Client: What surface of the target does this antibody Fv cover?

Consultant: It covers a patch of helices and neighbouring loops, rich in acidic residues, on bacterial 4-oxalocrotonate tautomerase. All structures and effects on binding here are computed, not measured, and reflect how a prediction model judges the interface.

Client: The target sequence is: MPLLRIDMIEGRSDEDLQRLLDTVQSCVVEAFGVPETDRYQIVHEHKPGRMVFLDTGLGFTRSDQMISIQFFTSPRTHVEKMKVYKLLAENLEHTCGLDPNDLLISVFTNREEDWSFAQGEAQYVTGRLP

The starting Fv is: VH: QVQLTESGPGLVAPSQSLSITCTVSGFSLTDYSVHWVRQPPGKGLEWLVVIWSFGNTNYNSALKSRLSISKDNSKSQVFLKMNSLQTDDTAMYYCARGYTMDYWGQGTTLTVSS VL: DIELTQSPATLSVTPGDSVSLSCRASQSVSNKLHWYQQKSHESPRLLIKYISTLLSGIPSRFSGSGSGTDFTLSINSVETEDFGMYFCQQSYNYPWTFGGGTKLEIK

The two are predicted to dock like this:
Amino acid sequence: MPLLRIDMIEGRSDEDLQRLLDTVQSCVVEAFGVPETDRYQIVHEHKPGRMVFLDTGLGFTRSDQMISIQFFTSPRTHVEKMKVYKLLAENLEHTCGLDPNDLLISVFTNREEDWSFAQGEAQYVTGRLP
Amino acid sequence: QVQLTESGPGLVAPSQSLSITCTVSGFSLTDYSVHWVRQPPGKGLEWLVVIWSFGNTNYNSALKSRLSISKDNSKSQVFLKMNSLQTDDTAMYYCARGYTMDYWGQGTTLTVSS
Amino acid sequence: DIELTQSPATLSVTPGDSVSLSCRASQSVSNKLHWYQQKSHESPRLLIKYISTLLSGIPSRFSGSGSGTDFTLSINSVETEDFGMYFCQQSYNYPWTFGGGTKLEIK
Repeated sequence: MPLLRIDMIEGRSDEDLQRLLDTVQSCVVEAFGVPETDRYQIVHEHKPGRMVFLDTGLGFTRSDQMISIQFFTSPRTHVEKMKVYKLLAENLEHTCGLDPNDLLISVFTNREEDWSFAQGEAQYVTGRLP
Repeated sequence: QVQLTESGPGLVAPSQSLSITCTVSGFSLTDYSVHWVRQPPGKGLEWLVVIWSFGNTNYNSALKSRLSISKDNSKSQVFLKMNSLQTDDTAMYYCARGYTMDYWGQGTTLTVSS
Repeated sequence: DIELTQSPATLSVTPGDSVSLSCRASQSVSNKLHWYQQKSHESPRLLIKYISTLLSGIPSRFSGSGSGTDFTLSINSVETEDFGMYFCQQSYNYPWTFGGGTKLEIK
């Protein structure tokens, strides 16, 4: 199960944001092979000046269109991670006009016991989820 | 190997409707948007409409009442319809791939004349 | 609508000259500014996306710069195949708009 935190500077229309979120979900489904219903996305919109991304000396030029995607997810393979990075960069550009230089991704791995979807139950641990 | 090819009627009379088709290859319409852009003879470029990979659309508001766009993902085709043609709709009509319009068709000429 | 004003309208040069083409937007377009080349009887060709990113296969003599409302396409040492029309285009607000173009021609 991937939970995504998506941080951006405010200013995208609701229509553009919906297209962005749908694109992200499509990439996650293809790369991780999860069901389409495994969709948890939290968008945080920040005022100008509240996201400070430099380039780590790599020579990237970033803009106020920058997006950070943090994954909180069950373990993913190296191949799945490389695939999701590539798909996100490509498809967010193709469908949303996101410059690949504006996309930052980081992945935080957790375990089945780290999830409770409702009712105070750990559904992976109790077997209610496979 | 990415290709876009426009096909249309060439010559139409005023007040009639235009239907033009963009046939694409080398990519999937489920992954890329397609735009329509026109260019009157000897003039600049005018963006008309986009259909996004998920099927939603955005129109140039000046033309929205006369335009419609649709697609068939399985046939790799995008369709543009324009109603109530006038002589100033005479132009080359292009389809182009993706947000940045990185690949263009060769265009199809529309002439609106009596 | 966001208006893009390109100058000069025509630029006559000798091969080997270096040139700069201007595009000015009526309001900020962030980094959503792109450059196209159109040769006679051809479709437009994307040269530069997001102000300064060259497309694969575009010669390194082309470069883009600018920010906000003022943008520049530079060609270092113009070659004979570079003559034609150049358009800037914004994808920040609907409708998307193109500049009126700059014609680069042989002197």

Numbering runs sequentially along each chain, and binder residues carry VH or VL. What does VH serine 33 to asparagine do?

Consultant: The design comes out level in the prediction, so the parent sequence, our running best, stays unchanged. Serine grazes target His94, and asparagine adds only a glancing contact with target Thr95.

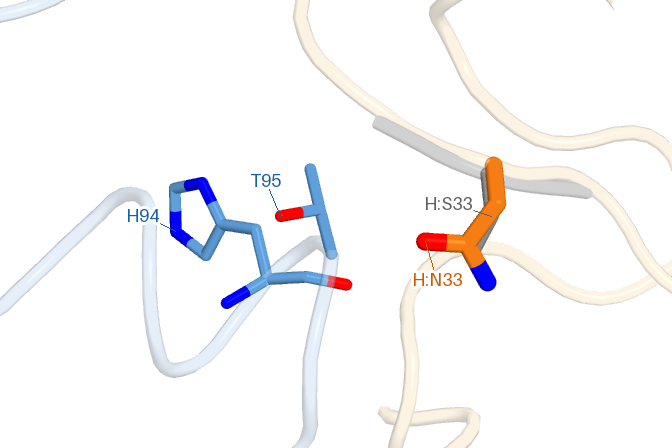
VH serine 33 to asparagine beside target His94 and Thr95, with the old side chain gray, the new one orange and target residues blue. The close-ups each come from a single predicted structure, whose polar contacts are dashed; the discussion ignores those that don't recur across predictions.

Client: And VL serine 30 to threonine?

Consultant: It underperforms in silico and is dropped. Serine hydrogen-bonds to target Asp64 and rests against target Gln65. With threonine, the complex cannot be placed reliably. The extra methyl may crowd this loop, but that is an inference.

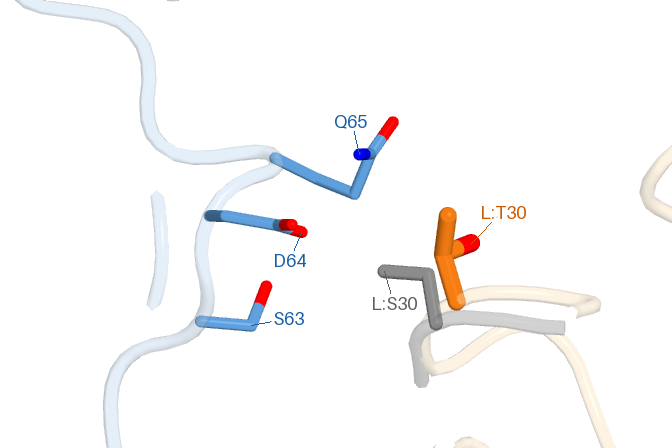
VL serine 30 to threonine beside target Ser63, Asp64 and Gln65.

Client: What about VH serine 53 to valine?

Consultant: This design comes out ahead in the prediction and becomes the parent sequence. Serine only brushes target Thr95, whereas valine sits against it, plausibly because it offers more nonpolar surface. Elsewhere in CDR-H2, VH Trp52 loses its contact with that threonine, and VH Asn56 gains a hydrogen bond to target Glu15.

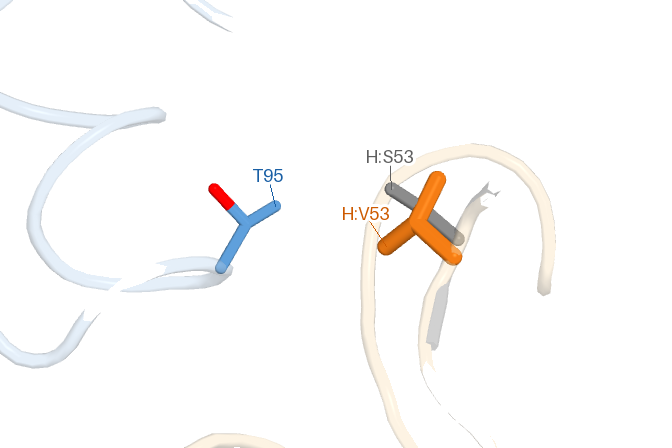
VH serine 53 to valine beside target Thr95.

Client: How does VH tyrosine 32 to isoleucine fare with VL tyrosine 92 to phenylalanine?

Consultant: The pair comes out behind in the prediction and is discarded. VH Tyr32 lies against target His94 and hydrogen-bonds to it, while isoleucine makes no lasting contact. VL position 92 loses a faint touch on target Gln65. VH Trp52 regains target Thr95, but the VH Asn56 bond disappears. Losing the ring beside the histidine may matter most, though neither mutation is isolated.

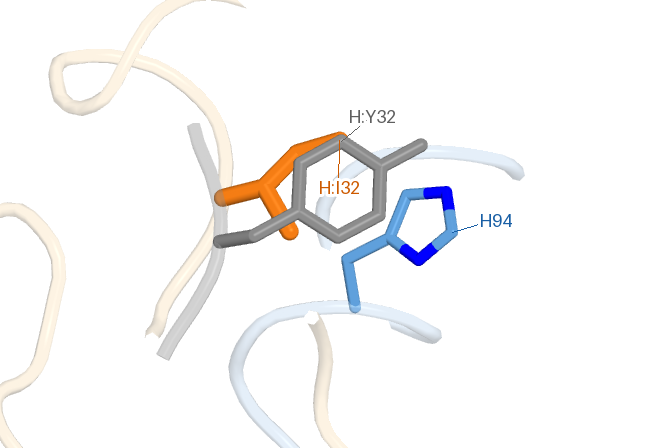
VH tyrosine 32 to isoleucine beside target His94.

Client: And VH valine 53 to serine with VH asparagine 56 to lysine?

Consultant: That underperforms heavily in silico, so neither is kept. The parent's packing against target Thr95 and bond to target Glu15 give way to an uncertain pose. The starting design accommodates this serine, which points to lysine as the disruption. Its charge might seem suited to the glutamate, so the contacts offer no explanation.

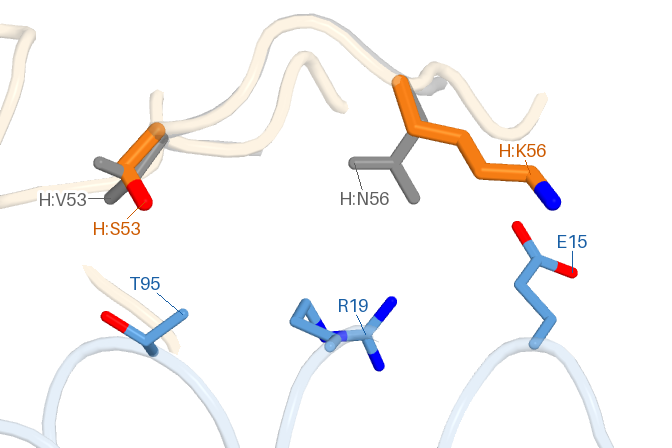
VH asparagine 56 to lysine and valine 53 to serine, with target Glu15, Arg19 and Thr95.

Client: What happens with VL tyrosine 50 to phenylalanine?

Consultant: It outperforms the parent sequence in silico and replaces it. This CDR-L2 ring still lies against target Glu93, Gly97 and Asp99, although hydrogen bonds to the glutamate and the glycine backbone vanish. The VH Asp31 backbone gains a bond to target His94. Perhaps the hydroxyl's bonds do not repay the cost of shedding its water.

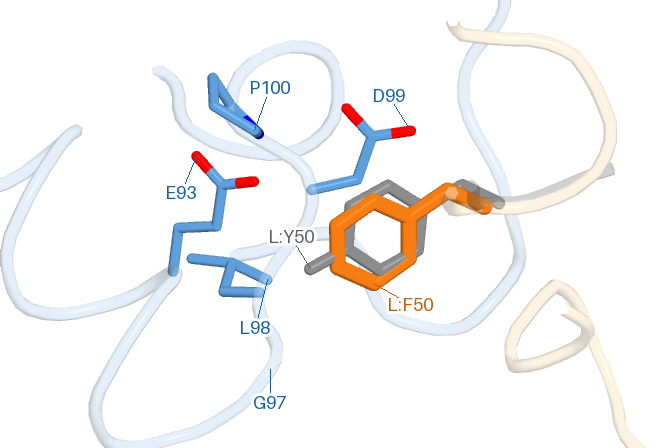
VL tyrosine 50 to phenylalanine beside target Glu93, Gly97 and Asp99.

Client: VH glycine 98 to aspartate?

Consultant: The prediction is essentially a tie, and glycine stays. Aspartate turns a marginal CDR-H3 contact with target His94 into packing and a hydrogen bond, and VL Lys32 bonds to the target Cys96 backbone. However, VH Asp31 and VH Asn56 lose their bonds, so gains and losses may cancel.

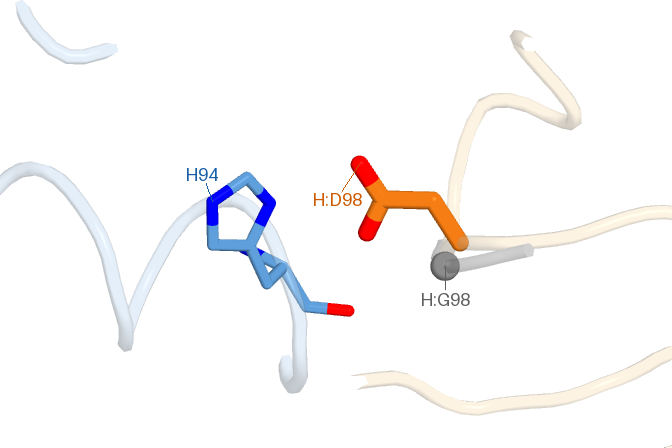
VH glycine 98 to aspartate beside target His94.

Client: Suppose we combine VH tyrosine 32 to phenylalanine, VH tryptophan 52 to glycine and VL phenylalanine 50 to tyrosine?

Consultant: The design comes out behind in the prediction, leaving the parent sequence in place. VH Phe32 still meets target His94, but VH Gly52 has no side chain to replace tryptophan against target Arg19. VL Tyr50 recovers its hydrogen bonds, though it is the less favored residue in the earlier comparison. Other contacts come and go. The missing tryptophan and restored hydroxyl are both plausible causes.

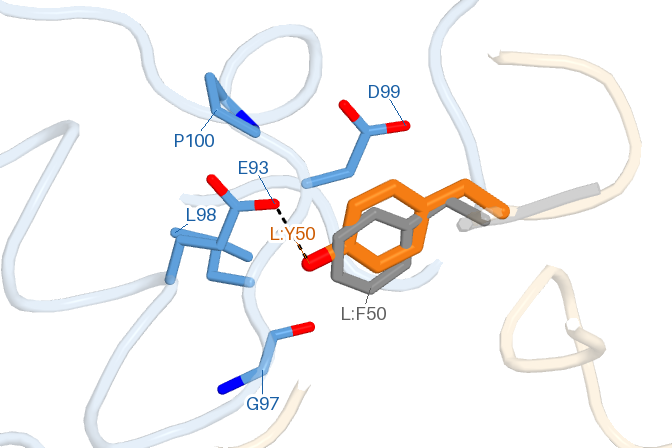
VL phenylalanine 50 to tyrosine beside target Glu93, Gly97 and Asp99.

Client: What of VH serine 33 to asparagine with VH asparagine 56 to threonine?

Consultant: Together they come out ahead in the prediction, and both join the parent sequence. VH Asn33 again skims target His94 and Thr95, while VH Thr56 trades the hydrogen bond to target Glu15 for a light touch. These contacts do not explain the gain. VH Asn33 alone is neutral in the starting design, so the threonine or the combination may be responsible.

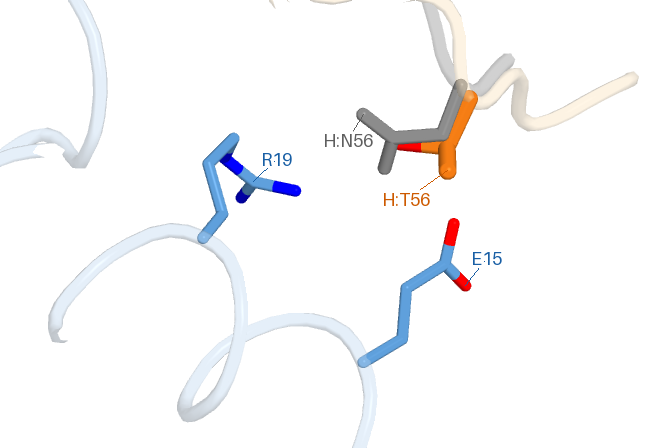
VH asparagine 56 to threonine beside target Glu15 and Arg19.

Client: And VH valine 53 to isoleucine?

Consultant: It performs about equally in silico, so valine remains. Both rest against target Thr95, and the extra carbon appears to add nothing.

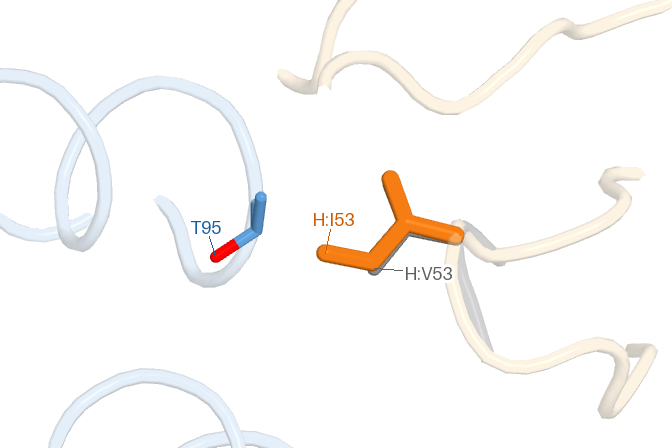
VH valine 53 to isoleucine beside target Thr95.

Client: How about VL asparagine 31 to leucine?

Consultant: This comes out far behind in the prediction and is set aside. The CDR-L1 asparagine nestles against target Ser63 and hydrogen-bonds to both it and target Asp102. Leucine is similar in size, but its side chain cannot form those bonds, which probably explains why no dependable pose emerges.

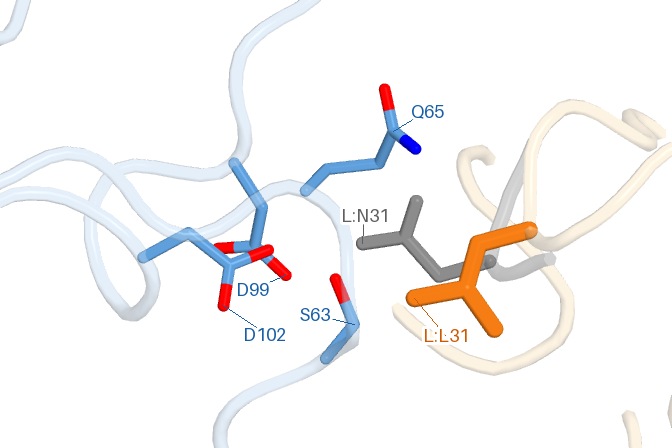
VL asparagine 31 to leucine beside target Ser63, Asp99 and Asp102.

Client: VH phenylalanine 54 to arginine, plus VL tyrosine 94 to glutamate?

Consultant: In silico it roughly matches the parent sequence, which stands. Phenylalanine covers target Asp22 and Thr23; arginine keeps only the aspartate contact, adding a salt bridge. VL position 94 loses faint contacts with target Asp16 and Arg19. VL Asn31 gains a bond to target Asp99 and VL Phe50 reaches target Leu98, but VH Val53 leaves target Thr95. The exchange seems to balance.

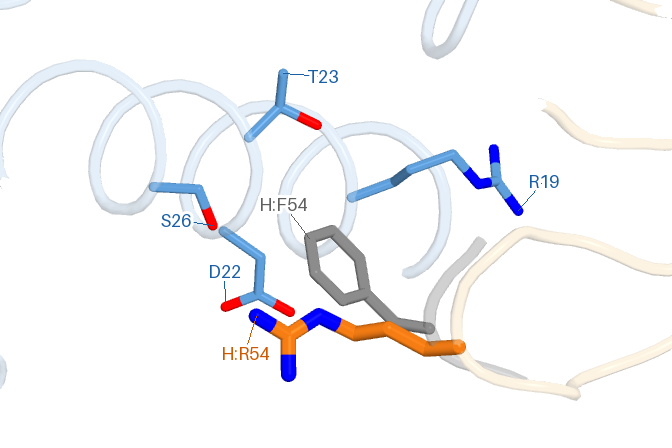
VH phenylalanine 54 to arginine beside target Arg19, Asp22 and Thr23.

Client: What if VH takes valine 53 to lysine, phenylalanine 54 to tyrosine and glycine 98 to arginine?

Consultant: That design outperforms the parent sequence in silico, and all three carry forward. VH Lys53 keeps the packing against target Thr95. VH Tyr54 lies against target Arg19 and Asp22 and hydrogen-bonds to the side chain and backbone of target Thr23. VH Arg98 packs against and bonds to target His94, which glycine hardly reaches. VL Asn31 gains a bond to target Asp99, while VH Asp31 loses its backbone bond. Added positive charge may suit this acidic surface, but no single mutation can take the credit.

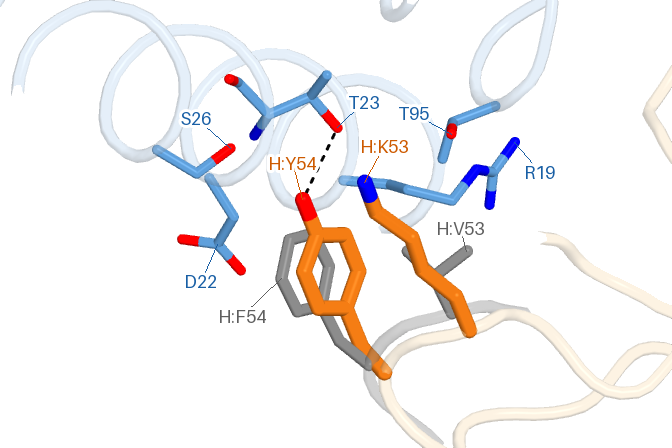
VH phenylalanine 54 to tyrosine and valine 53 to lysine, with target Arg19, Asp22, Thr23 and Thr95.

Client: And VH tryptophan 52 to threonine, VH tyrosine 99 to lysine and VL phenylalanine 50 to asparagine?

Consultant: By a wide margin, it underperforms in silico and is not kept. In the parent sequence, VH Trp52 leans on target Arg19, VH Tyr99 spans target Thr95 to Gly97, and VL Phe50 covers target Glu93, Gly97 and Asp99. The mutated Fv has no trustworthy placement, probably because so much aromatic packing disappears at once.

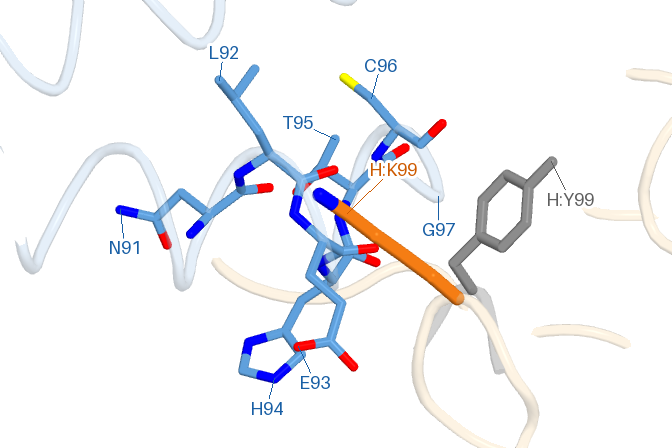
VH tyrosine 99 to lysine, overlaid on the parent's pose, beside target His94, Thr95, Cys96 and Gly97.

Client: Which design is best overall?

Consultant: The one carrying VH Asn33, Lys53, Tyr54, Thr56 and Arg98 with VL Phe50. It comes out far ahead of the start in the prediction, with a confidently modelled interface.

Its sequence is: VH: QVQLTESGPGLVAPSQSLSITCTVSGFSLTDYNVHWVRQPPGKGLEWLVVIWKYGTTNYNSALKSRLSISKDNSKSQVFLKMNSLQTDDTAMYYCARRYTMDYWGQGTTLTVSS VL: DIELTQSPATLSVTPGDSVSLSCRASQSVSNKLHWYQQKSHESPRLLIKFISTLLSGIPSRFSGSGSGTDFTLSINSVETEDFGMYFCQQSYNYPWTFGGGTKLEIK

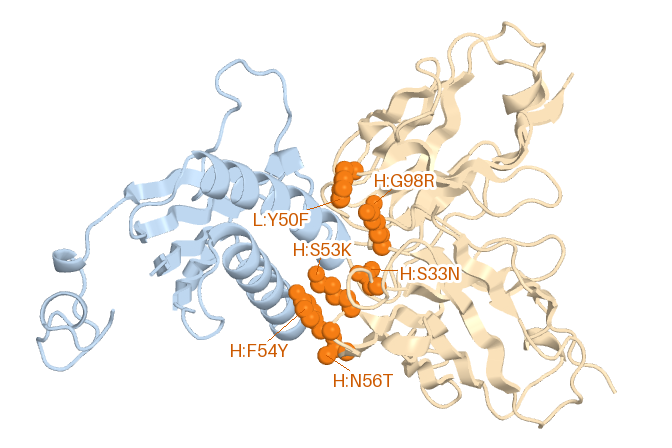
The whole final complex, with the target pale blue, the binder pale orange and side chains that differ from the start as orange spheres.

Client: So what does this target want from a binder?

Consultant: The predictions favor aromatic rings along target Glu93 to Asp99, supplied by VH Tyr32, VH Tyr99 and VL position 50, where phenylalanine beats tyrosine. VH Tyr99 also bonds backbone to backbone with target His94, and VL Lys49 forms a salt bridge with target Glu93.

Against the target helix bearing Arg19, they favor VH Trp52 and VH Tyr54, the latter in combination with VH Lys53 and Arg98. VH position 53 does best with enough side chain to reach target Thr95. Small polar residues, VL Ser30 and Asn31, suit target Ser63, Asp64 and Asp102.

They disfavor threonine at VL 30, leucine at VL 31, probably lysine at VH 56, and stripping out the interface rings. An extra hydrogen bond or salt bridge does not by itself ensure better predicted binding.